Researcher: The target is a DivIVA domain-containing protein from Agrococcus: MLTADDVISARFATTRFGPGYDMDAVDDFLDRVARTLRAYAEHDGDGIELLAADIPAQRFSVTTFREGYAQLEVDDFLDRAETALRALEAAALRGPAGA

The starting antibody Fv, numbered sequentially along each chain, is: VH: QVQLVQSGAEVKKPGASVKVSCKAFGYTFTFGLMHWVRQAPGQGLEWVGWIFLGGDRTNYAQKFQGRVTMTRDTSISTAYMELSRLRSDDTAVYYCARTDMLDPEREIWGQGTMVTVSS VL: DIQMTQSPSSVSASVGDRVTIACRASESIDDFLNWYQQRPGKAPQLLIYAASNLVSGVPSRFSGSGSGTDFTLTINSLQPEDFATYYCQQYDGFTLTFGGGTKLEIK

Backbone model:
């Protein structure tokens, strides 16, 4: 399952010729994902910043004439993050500390 | 200790709106779910909806769609529920309840706010 | 929308009795079901979560069972403090629905 460390370590190809996602916006959102995954791992319900449903709702500015992250790589990574958050949410509904 | 303190009782006329507040003390009010639950006199519990305190996501019971708005102001650790176009059958005690997504035993309820709707 | 049907709506019982309260969901909710106790004039208190897990400090005379659509709260050997109203509540998918309640009265 995707971990906070996996998110922190994630790298994406960048684009110079074609649309890419704004790198600062992606980095900021992934920081929230990482903090949320860490909150689950540390059993800190107050540290949960995102719900799984927030991932497909997130919109990023698209770059055309400057460097951005490759959209398909970001989208694929966010799909993994959504899957991980859905699993953690389902586990949390079943019992104490989401174990 | 963590505590939820709600605004005082309200008397409203049909067609008006009411905004109930729920202030958290002794705890970080930045994330988690705040539920609103009401209870008409002599009646059962009815879920109104929740707001995710970490963002702007809300989820309302179908019965209240279009009449309820839930907001929060993290700078003053306060959640709000506003119910519009009030009618006499909205007379109830309105509770806020904070749930911990990872520890259901840390559930905390406010003291309730009586809202009376009468002509 | 998931509907919760709770029965009976009221029950009269004596101290020492065993009482069983039923709750039925309109569709499967796995084990995403809570039981609450409410005394008059007070906020509800969580007794059981995930159908069968007792909250710390709740007396062992309370138990919950069931999964899917049919759930039961059992109180063995009623005590004077158990006379209250009990609610089931589903939480599948982060939406909540309460049962209609069961008022437990002293006979």
């Amino acid at each position: 399952m995707l971990t906070a460390d996996d998110v922190i370590s994630a790298r994406f190809a960048t684009t110079r010729f074609g649309p890419g996602y704004d790198m600062d916006a992606v980095d900021d959102f992934l920081d929230r994902v990482a903090r949320t995954l860490r909150a689950y791992a540390e059993h800190d319900g107050d540290g949960i910043e995102l719900l799984a449903a927030d991932i497909p709702a997130q919109r990023f500015s698209v770059t055309t004439f400057r460097e951005g992250y490759a959209q398909l790589e970001v989208d694929d990574f966010l799909d993994r993050a959504e899957t991980a958050l859905r699993a953690l949410e389902a586990a949390a509904l079943r019992g104490p500390a989401g174990a | 200790q963590v505590q939820l303190v709600q605004s005082g009782a309200e008397v409203k006329k049909p067609g008006a709106s009411v905004k109930v507040s729920c202030k958290a003390f002794g705890y970080t009010f930045t994330f988690g779910l705040m539920h609103w639950v009401r209870q008409a006199p002599g009646q059962g519990l009815e879920w109104v909806g929740w707001i995710f305190l970490g963002g702007d996501r809300t989820n309302y019971a179908q019965k209240f769609q279009g009449r309820v708005t839930m907001t929060r102001d993290t700078s003053i650790s306060t959640a709000y529920m506003e119910l519009s176009r009030l009618r006499s059958d909205d007379t109830a005690v309105y509770y806020c309840a904070r749930t911990d997504m990872l520890d259901p035993e840390r559930e905390i309820w406010g003291q309730g706010t009586m809202v009376t709707v009468s002509s | 929308d998931i509907q919760m049907t709770q029965s009976p709506s009221s029950v009269s019982a004596s101290v020492g009795d065993r009482v069983t309260i039923a709750c039925r969901a309109s569709e499967s909710i796995d084990d995403f079901l809570n039981w609450y106790q409410q005394r008059p004039g007070k906020a509800p208190q969580l007794l059981i979560y995930a159908a069968s897990n007792l909250v710390s400090g709740v007396p062992s005379r309370f138990s919950g069972s069931g999964s899917g659509t049919d759930f039961t709260l059992t109180i063995n050997s009623l005590q004077p403090e158990d006379f209250a109203t009990y609610y089931c509540q589903q939480y599948d998918g982060f939406t909540l629905t309460f049962g209609g309640g069961t008022k437990l009265e002293i006979k």

Modeller: All structures and effects on binding described here are computed predictions, not laboratory measurements.

Researcher: The first trial is VH D100R + VL F32Y + VL Y91F. VH Asp100 sits near the like-charged target Asp46, VL Phe32 rests on target Leu93 and Arg94, and VL Tyr91 touches that leucine and hydrogen-bonds to its backbone. What happens?

Modeller: The combination is computed to be unfavorable, so the starting Fv remains the working design. No reliable bound arrangement emerges, and the blame cannot be assigned to any one substitution.

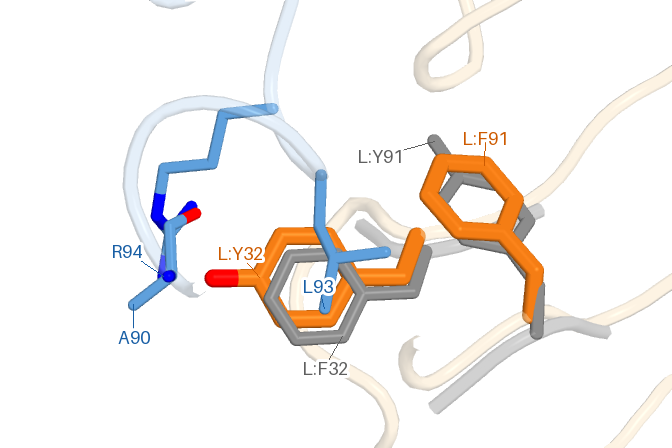
VL F32Y + VL Y91F is overlaid on the earlier pose, with old side chains gray, new ones orange, and target Ala90, Leu93 and Arg94 blue. The close-ups each come from a single predicted structure, whose polar contacts are dashed; the discussion ignores those that don't recur across predictions.

Researcher: What about VH Y27L + VH R98Y + VL F94M? VH Tyr27 has no consistent contact, VH Arg98 forms a salt bridge with target Asp46, and VL Phe94 lies against target Glu89 and Leu93.

Modeller: This is computed to be unfavorable and is dropped. The binder's placement becomes uncertain, perhaps because a charge pair and an aromatic contact go together.

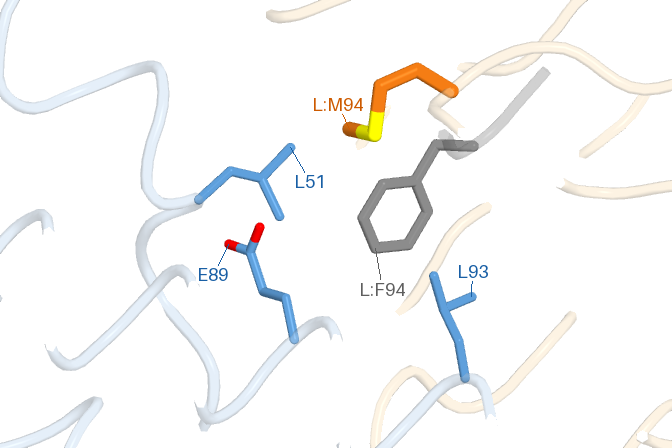
VL F94M is overlaid on the earlier pose beside target Leu51, Glu89 and Leu93.

Researcher: Next is VH F52M + VH P104L. Phe52 in CDR-H2 covers target Ile48 through Leu51, while Pro104 in CDR-H3 meets target Pro96.

Modeller: The computed effect is about neutral, and the working design stays. VH Met52 reaches only target Ile48 and Glu49, and VH Leu104 meets target Leu93. New backbone hydrogen bonds to target Asp46 and His43 may offset losses that include the VH Arg98 salt bridge.

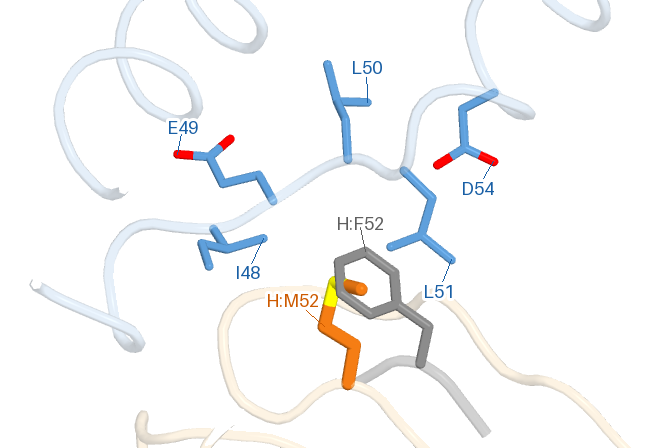
VH F52M is shown with target Ile48, Glu49, Leu50 and Leu51.

Researcher: How does VH D56P + VH R57K + VH D100H fare? VH Asp56 has no regular partner, and VH Asp100 is near target Asp46. VH Arg57 pairs with target Asp54 and hydrogen-bonds to the backbone of target Ala53.

Modeller: It is computed to be unfavorable and is set aside, with no dependable pose. Lysine keeps the charge but may not reproduce arginine's hydrogen bonding, though proline could also distort the loop.

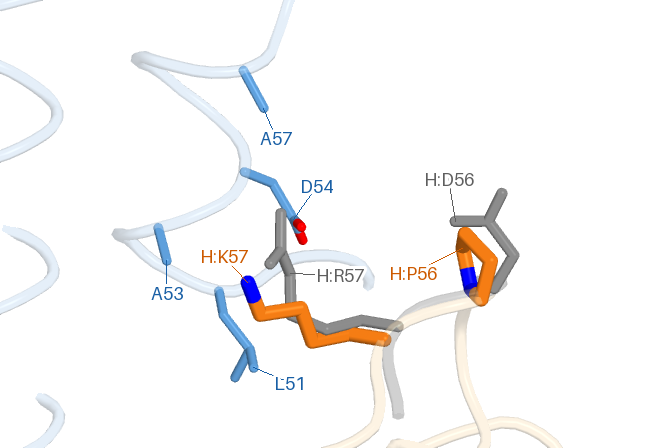
VH D56P + VH R57K appears near target Leu51, Ala53 and Asp54.

Researcher: Consider VH F31H + VH L102K. VH Phe31 contacts target Asp46, Ile48 and Glu49. VH Leu102 nestles among target Tyr40, His43, Asp44, Gly45 and Ile48.

Modeller: The pair is computed to be unfavorable and is not kept. Its contacts cannot be placed with confidence. Both substitutions make hydrophobic side chains more polar, so either could cost packing.

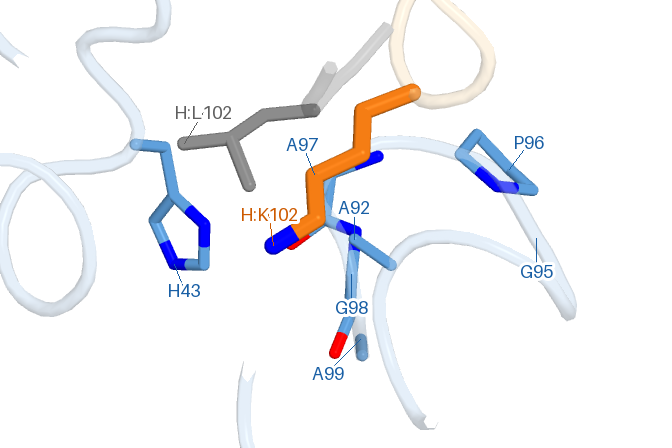
VH L102K is overlaid on the earlier pose near target His43, Ala92 and Pro96.

Researcher: And VH L102Q alone, at that same site by target Tyr40 and Ile48?

Modeller: That is computed to be strongly unfavorable, so leucine stays. No convincing complex is predicted. Glutamine is of broadly similar size but polar, which suggests that this patch needs a nonpolar partner.

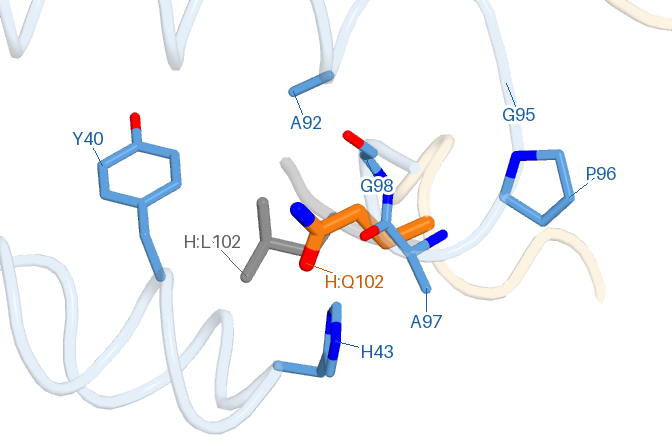
VH L102Q is superimposed on the earlier pose with target Tyr40, His43 and Pro96.

Researcher: What does VL Y91F do by itself? This CDR-L3 tyrosine touches target Leu93 and bonds to its backbone.

Modeller: It too is computed to be unfavorable and is discarded. The pose is uncertain, but removing the hydroxyl shortens the side chain and takes away a hydrogen bond donor, probably with nothing in return.

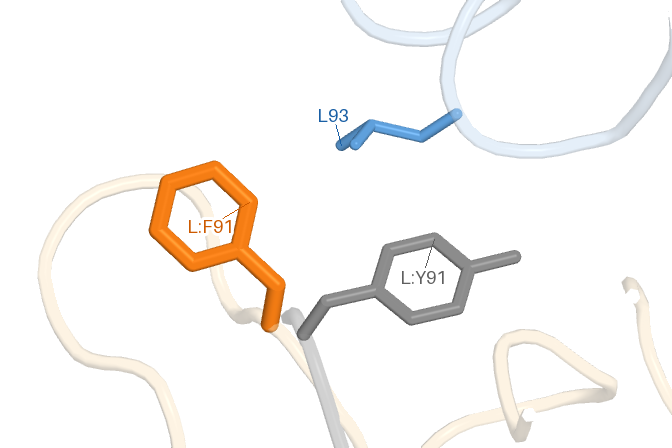
VL Y91F is overlaid on the earlier pose next to target Leu93.

Researcher: Now take VH G54K + VL F32Y. VH Gly54 only grazes target Arg32 and Glu49, and VL Phe32 lies on target Leu93 and Arg94.

Modeller: Together they are computed to be favorable, and both enter the working design. VH Lys54 lies against target Glu49, while VL Tyr32 keeps the ring contacts and adds a hydrogen bond to target Arg94. Either gain may outweigh losing the VH Arg98 salt bridge and the contact of VH Phe31 with target Ile48.

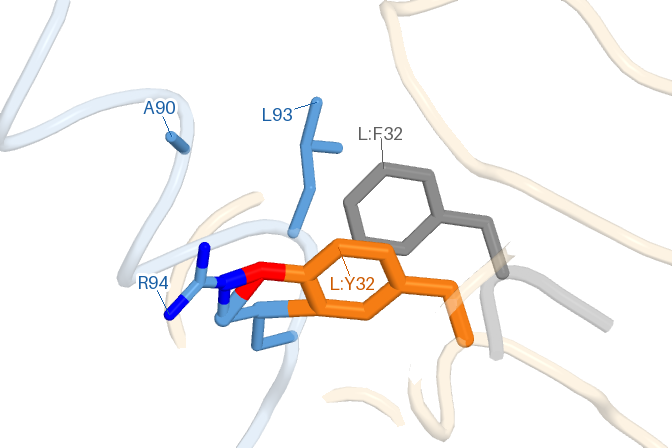
VL F32Y is shown with target Ala90, Leu93 and Arg94.

Researcher: What follows from VH M101P + VL Y32F? VH Met101 contacts target Ile48 and Leu51, and VL Tyr32 has that bond to target Arg94.

Modeller: The result is computed to be very unfavorable, and neither is adopted. There is no trustworthy pose. Proline may bend CDR-H3 away from the hydrophobic residues, but the tyrosine hydroxyl disappears at the same time.

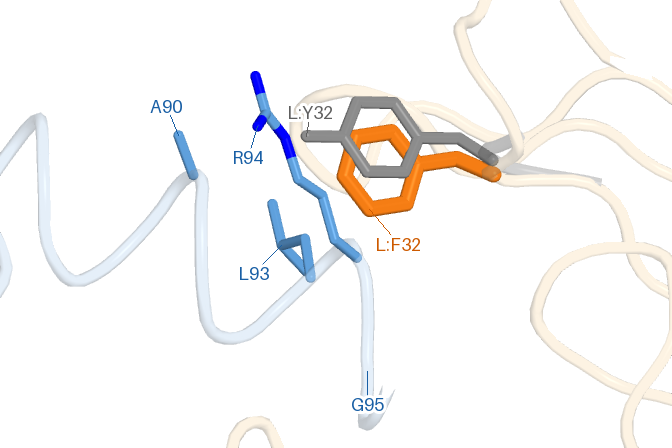
VL Y32F is laid onto the earlier pose beside target Leu93 and Arg94.

Researcher: Then comes VL Y49I + VL A50N. The framework residue Tyr49 touches target Pro96, and Ala50 in CDR-L2 brushes target Arg94.

Modeller: These are computed to be unfavorable, leaving the working design unchanged. VL Ile49 still meets target Pro96, and VL Asn50 gains packing and a backbone hydrogen bond at target Arg94. However, VH Phe52 and Arg57 lose some packing, so a local gain may come at a price across the interface.

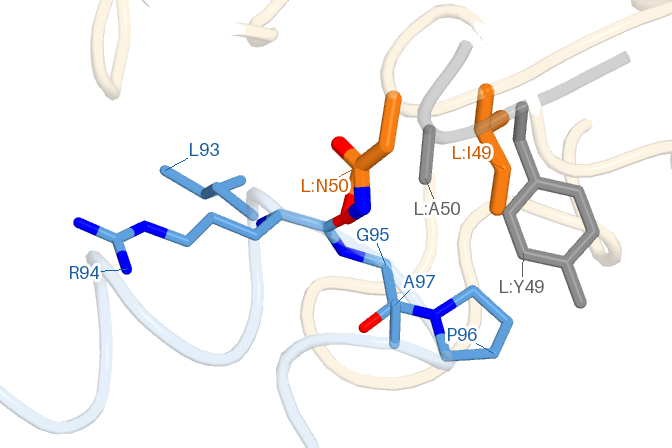
VL Y49I + VL A50N appears with target Arg94, Gly95 and Pro96.

Researcher: How about VL Y91W? In the working design, VL Tyr91 simply rests against target Leu93.

Modeller: Tryptophan is computed to be favorable and is carried forward. It keeps that contact, while VH Leu33 gains target Leu51, and VL Tyr49 and Asn53 engage target Arg94. Some contacts go, including the bond from VH Arg57 to target Ala53. Since phenylalanine fares worse than tyrosine, a larger ring system with a polar group may seat this region better.

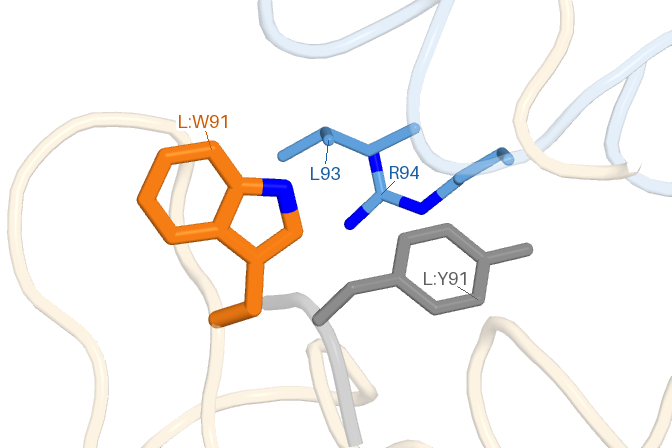
VL Y91W is shown beside target Leu93 and Arg94.

Researcher: Next, VH R57N + VL Y32W. VH Arg57 lies along target Leu51, Ala53 and Asp54, pairing with the aspartate. VL Tyr32 contacts target Leu93 and bonds to target Arg94.

Modeller: This trial is computed to be strongly unfavorable and is rejected. The binding geometry is unresolved. Asparagine cannot form the salt bridge and tryptophan lacks the hydroxyl, so either might be responsible.

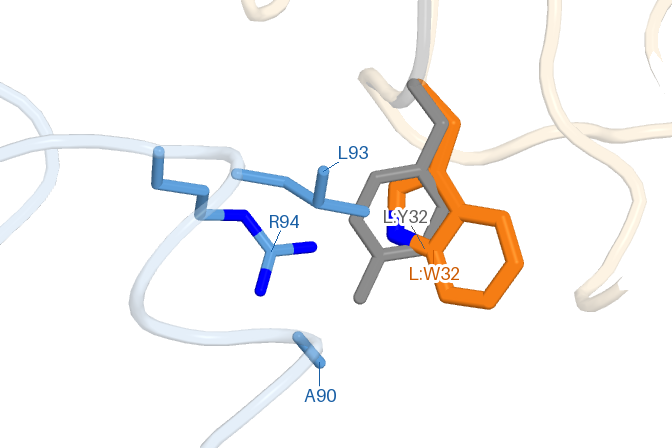
VL Y32W is overlaid on the earlier pose with target Ala90, Leu93 and Arg94.

Researcher: What of VH K54S? The lysine now touches target Glu49 and hydrogen-bonds to the backbone of target Asp46.

Modeller: Serine is computed to be highly unfavorable, so lysine remains. The variant has no well-defined pose. As a lone substitution, it suggests that lysine's reach, its positive charge or both matter beside this acidic loop.

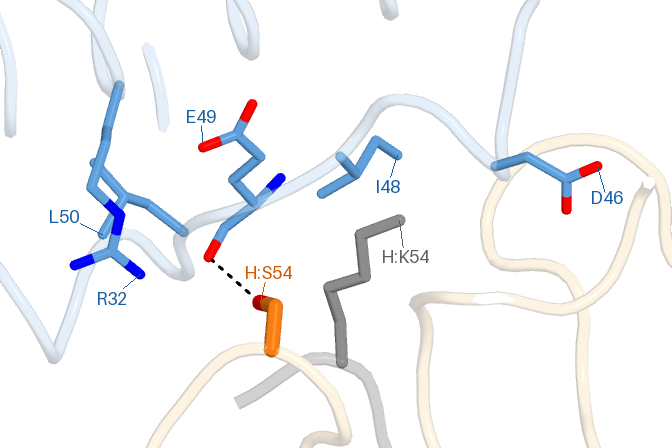
VH K54S is shown with target Arg32, Asp46 and Glu49.

Researcher: Another trial combines VH F31S + VH M101L + VH E105N. At this point VH Phe31 touches target Gly45, VH Met101 meets target Ile48 and Leu51, and VH Glu105 has no lasting contact.

Modeller: The set is computed to be favorable and becomes the working design. VH Ser31 meets target Asp46, VH Leu101 keeps target Ile48, and VH Asn105 skims target Pro96. VH Arg57 regains its backbone bond and VH Arg98 its salt bridge, although VH Lys54 and VL Asn53 lose their backbone bonds and VH Asp100 again nears target Asp46. Less bulk and less negative charge may suit the acidic loop, but the contributions cannot be separated.

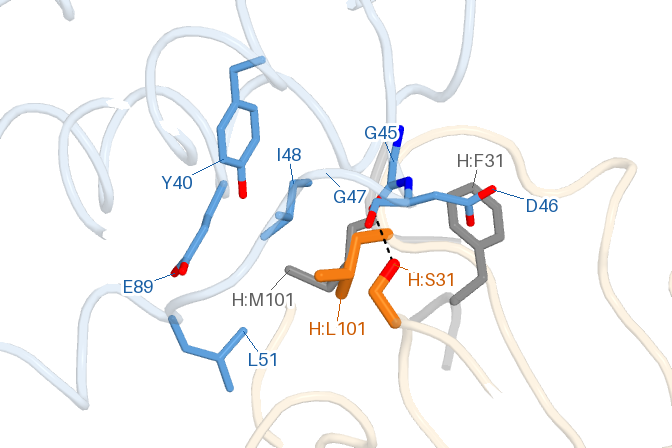
VH F31S + VH M101L appears with target Gly45, Asp46, Ile48 and Leu51.

Researcher: And VH R57F + VH L101V + VH D103G? VH Arg57 bonds to target Ala53 and Asp54, VH Leu101 contacts target Ile48, and VH Asp103 lightly touches target Pro96.

Modeller: That is computed to be markedly unfavorable and goes no further. VH Phe57 keeps only packing against target Ala53, VH Val101 still reaches target Ile48, and VH Gly103 grazes target Ala92. Losing the salt bridges of both VH Arg57 and Arg98 is a plausible cause, and glycine may also loosen CDR-H3.

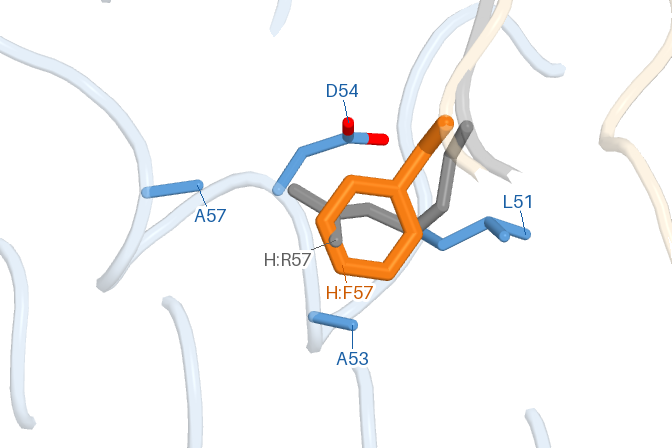
VH R57F is shown against target Leu51, Ala53 and Asp54.

Researcher: What happens with VH L102D + VL Y32F? The leucine occupies the patch around target Tyr40, His43 and Ile48, and the tyrosine holds target Leu93 and Arg94.

Modeller: The change is computed to be very unfavorable, so both residues stay as they are. VH Asp102 hydrogen-bonds to target His43 but leaves the rest of the patch. The pose shifts, putting VL Phe32 against target Ala90, Ala91 and Arg94 without a hydrogen bond. As with glutamine, a polar group seems a poor replacement for leucine, though both substitutions may contribute.

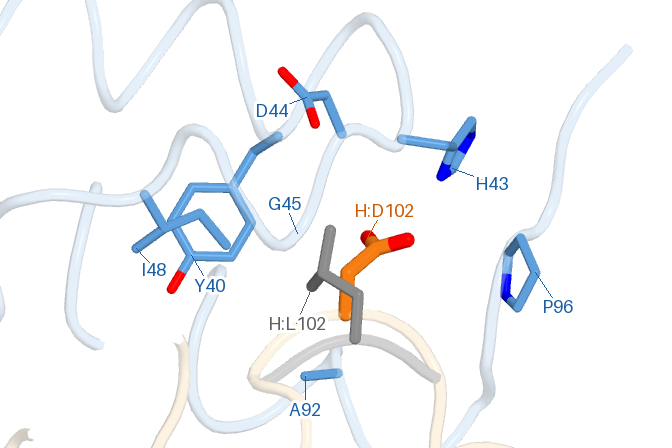
VH L102D is shown among target Tyr40, His43, Asp44 and Ile48.

Researcher: How does VL D92R fare? This CDR-L3 aspartate makes only glancing contact with target Leu93.

Modeller: Arginine is computed to be strongly unfavorable and is not retained. No reliable pose results, and the aspartate's slight contact does not explain so large an effect.

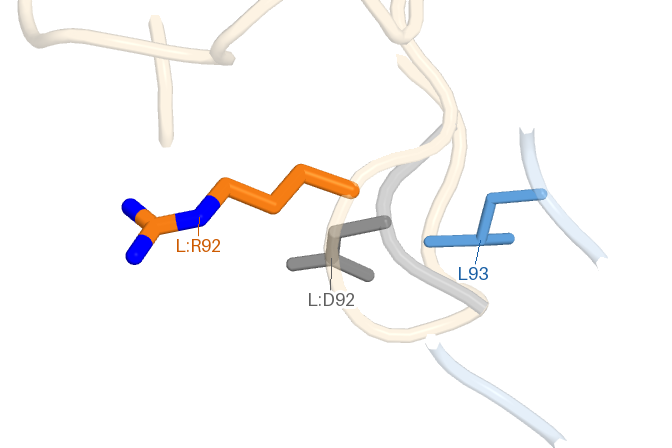
VL D92R is superimposed on the earlier pose near target Leu93.

Researcher: What about VH R106Y + VL Y32R? VH Arg106 forms a salt bridge with target Asp46, while VL Tyr32 lies on target Leu93 and bonds to target Arg94.

Modeller: The pair is computed to be highly unfavorable and is dropped. VH Tyr106 finds no stable partner, VL Arg32 puts a positive charge beside target Arg94, and VL Tyr49 loses contact with that residue. Lost attraction and added repulsion probably both count.

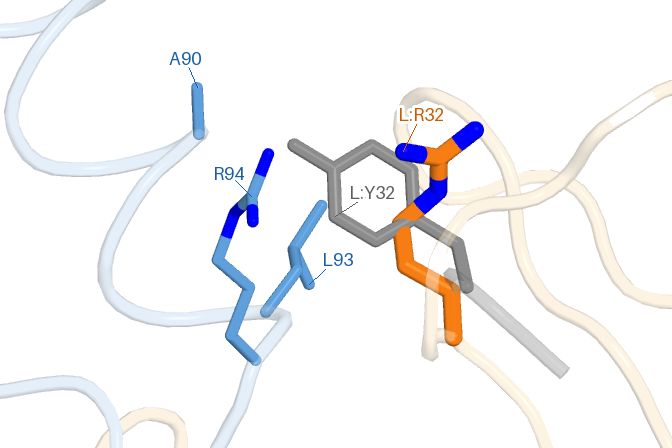
VL Y32R appears beside target Ala90, Leu93 and Arg94.

Researcher: Which design is best overall?

Modeller: The one carrying VH F31S + VH G54K + VH M101L + VH E105N + VL F32Y + VL Y91W. It is computed to be far more favorable than the start, with a confidently predicted interface: VH: QVQLVQSGAEVKKPGASVKVSCKAFGYTFTSGLMHWVRQAPGQGLEWVGWIFLKGDRTNYAQKFQGRVTMTRDTSISTAYMELSRLRSDDTAVYYCARTDLLDPNREIWGQGTMVTVSS VL: DIQMTQSPSSVSASVGDRVTIACRASESIDDYLNWYQQRPGKAPQLLIYAASNLVSGVPSRFSGSGSGTDFTLTINSLQPEDFATYYCQQWDGFTLTFGGGTKLEIK

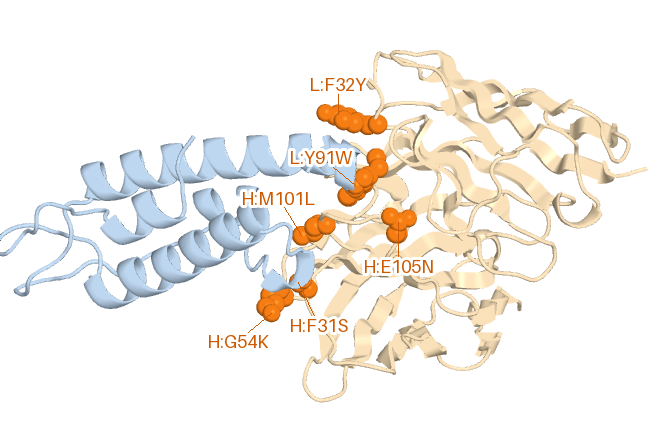
The whole final complex shows the target in pale blue, the binder in pale orange, and side chains that differ from the start as orange spheres.

Researcher: What does this target want from a binder?

Modeller: Along target Tyr40 to Asp54, the predictions favor hydrophobic packing bordered by positive charge. VH Leu102 fills the patch by target Tyr40 and Ile48, VH Leu101 joins it on that isoleucine, and VH Trp50 and Phe52 cover target Leu51. Long basic side chains meet the acids: VH Lys54 at target Glu49, VH Arg57 at target Asp54, and VH Arg98 and Arg106 at target Asp46.

Around target Leu93 to Pro96, they favor aromatic rings: VL Trp91 on the leucine, VL Tyr32 hydrogen-bonded to target Arg94, and VL Tyr49 alongside, with VL Asp31 supplying a salt bridge.

Single substitutions give the clearest predicted warnings, against polar glutamine at VH 102, short serine at VH 54, phenylalanine at VL 91 and arginine at VL 92. Less directly, the combined trials argue against removing the arginines that pair with target aspartates, putting proline at VH 101, or placing positive charge next to target Arg94.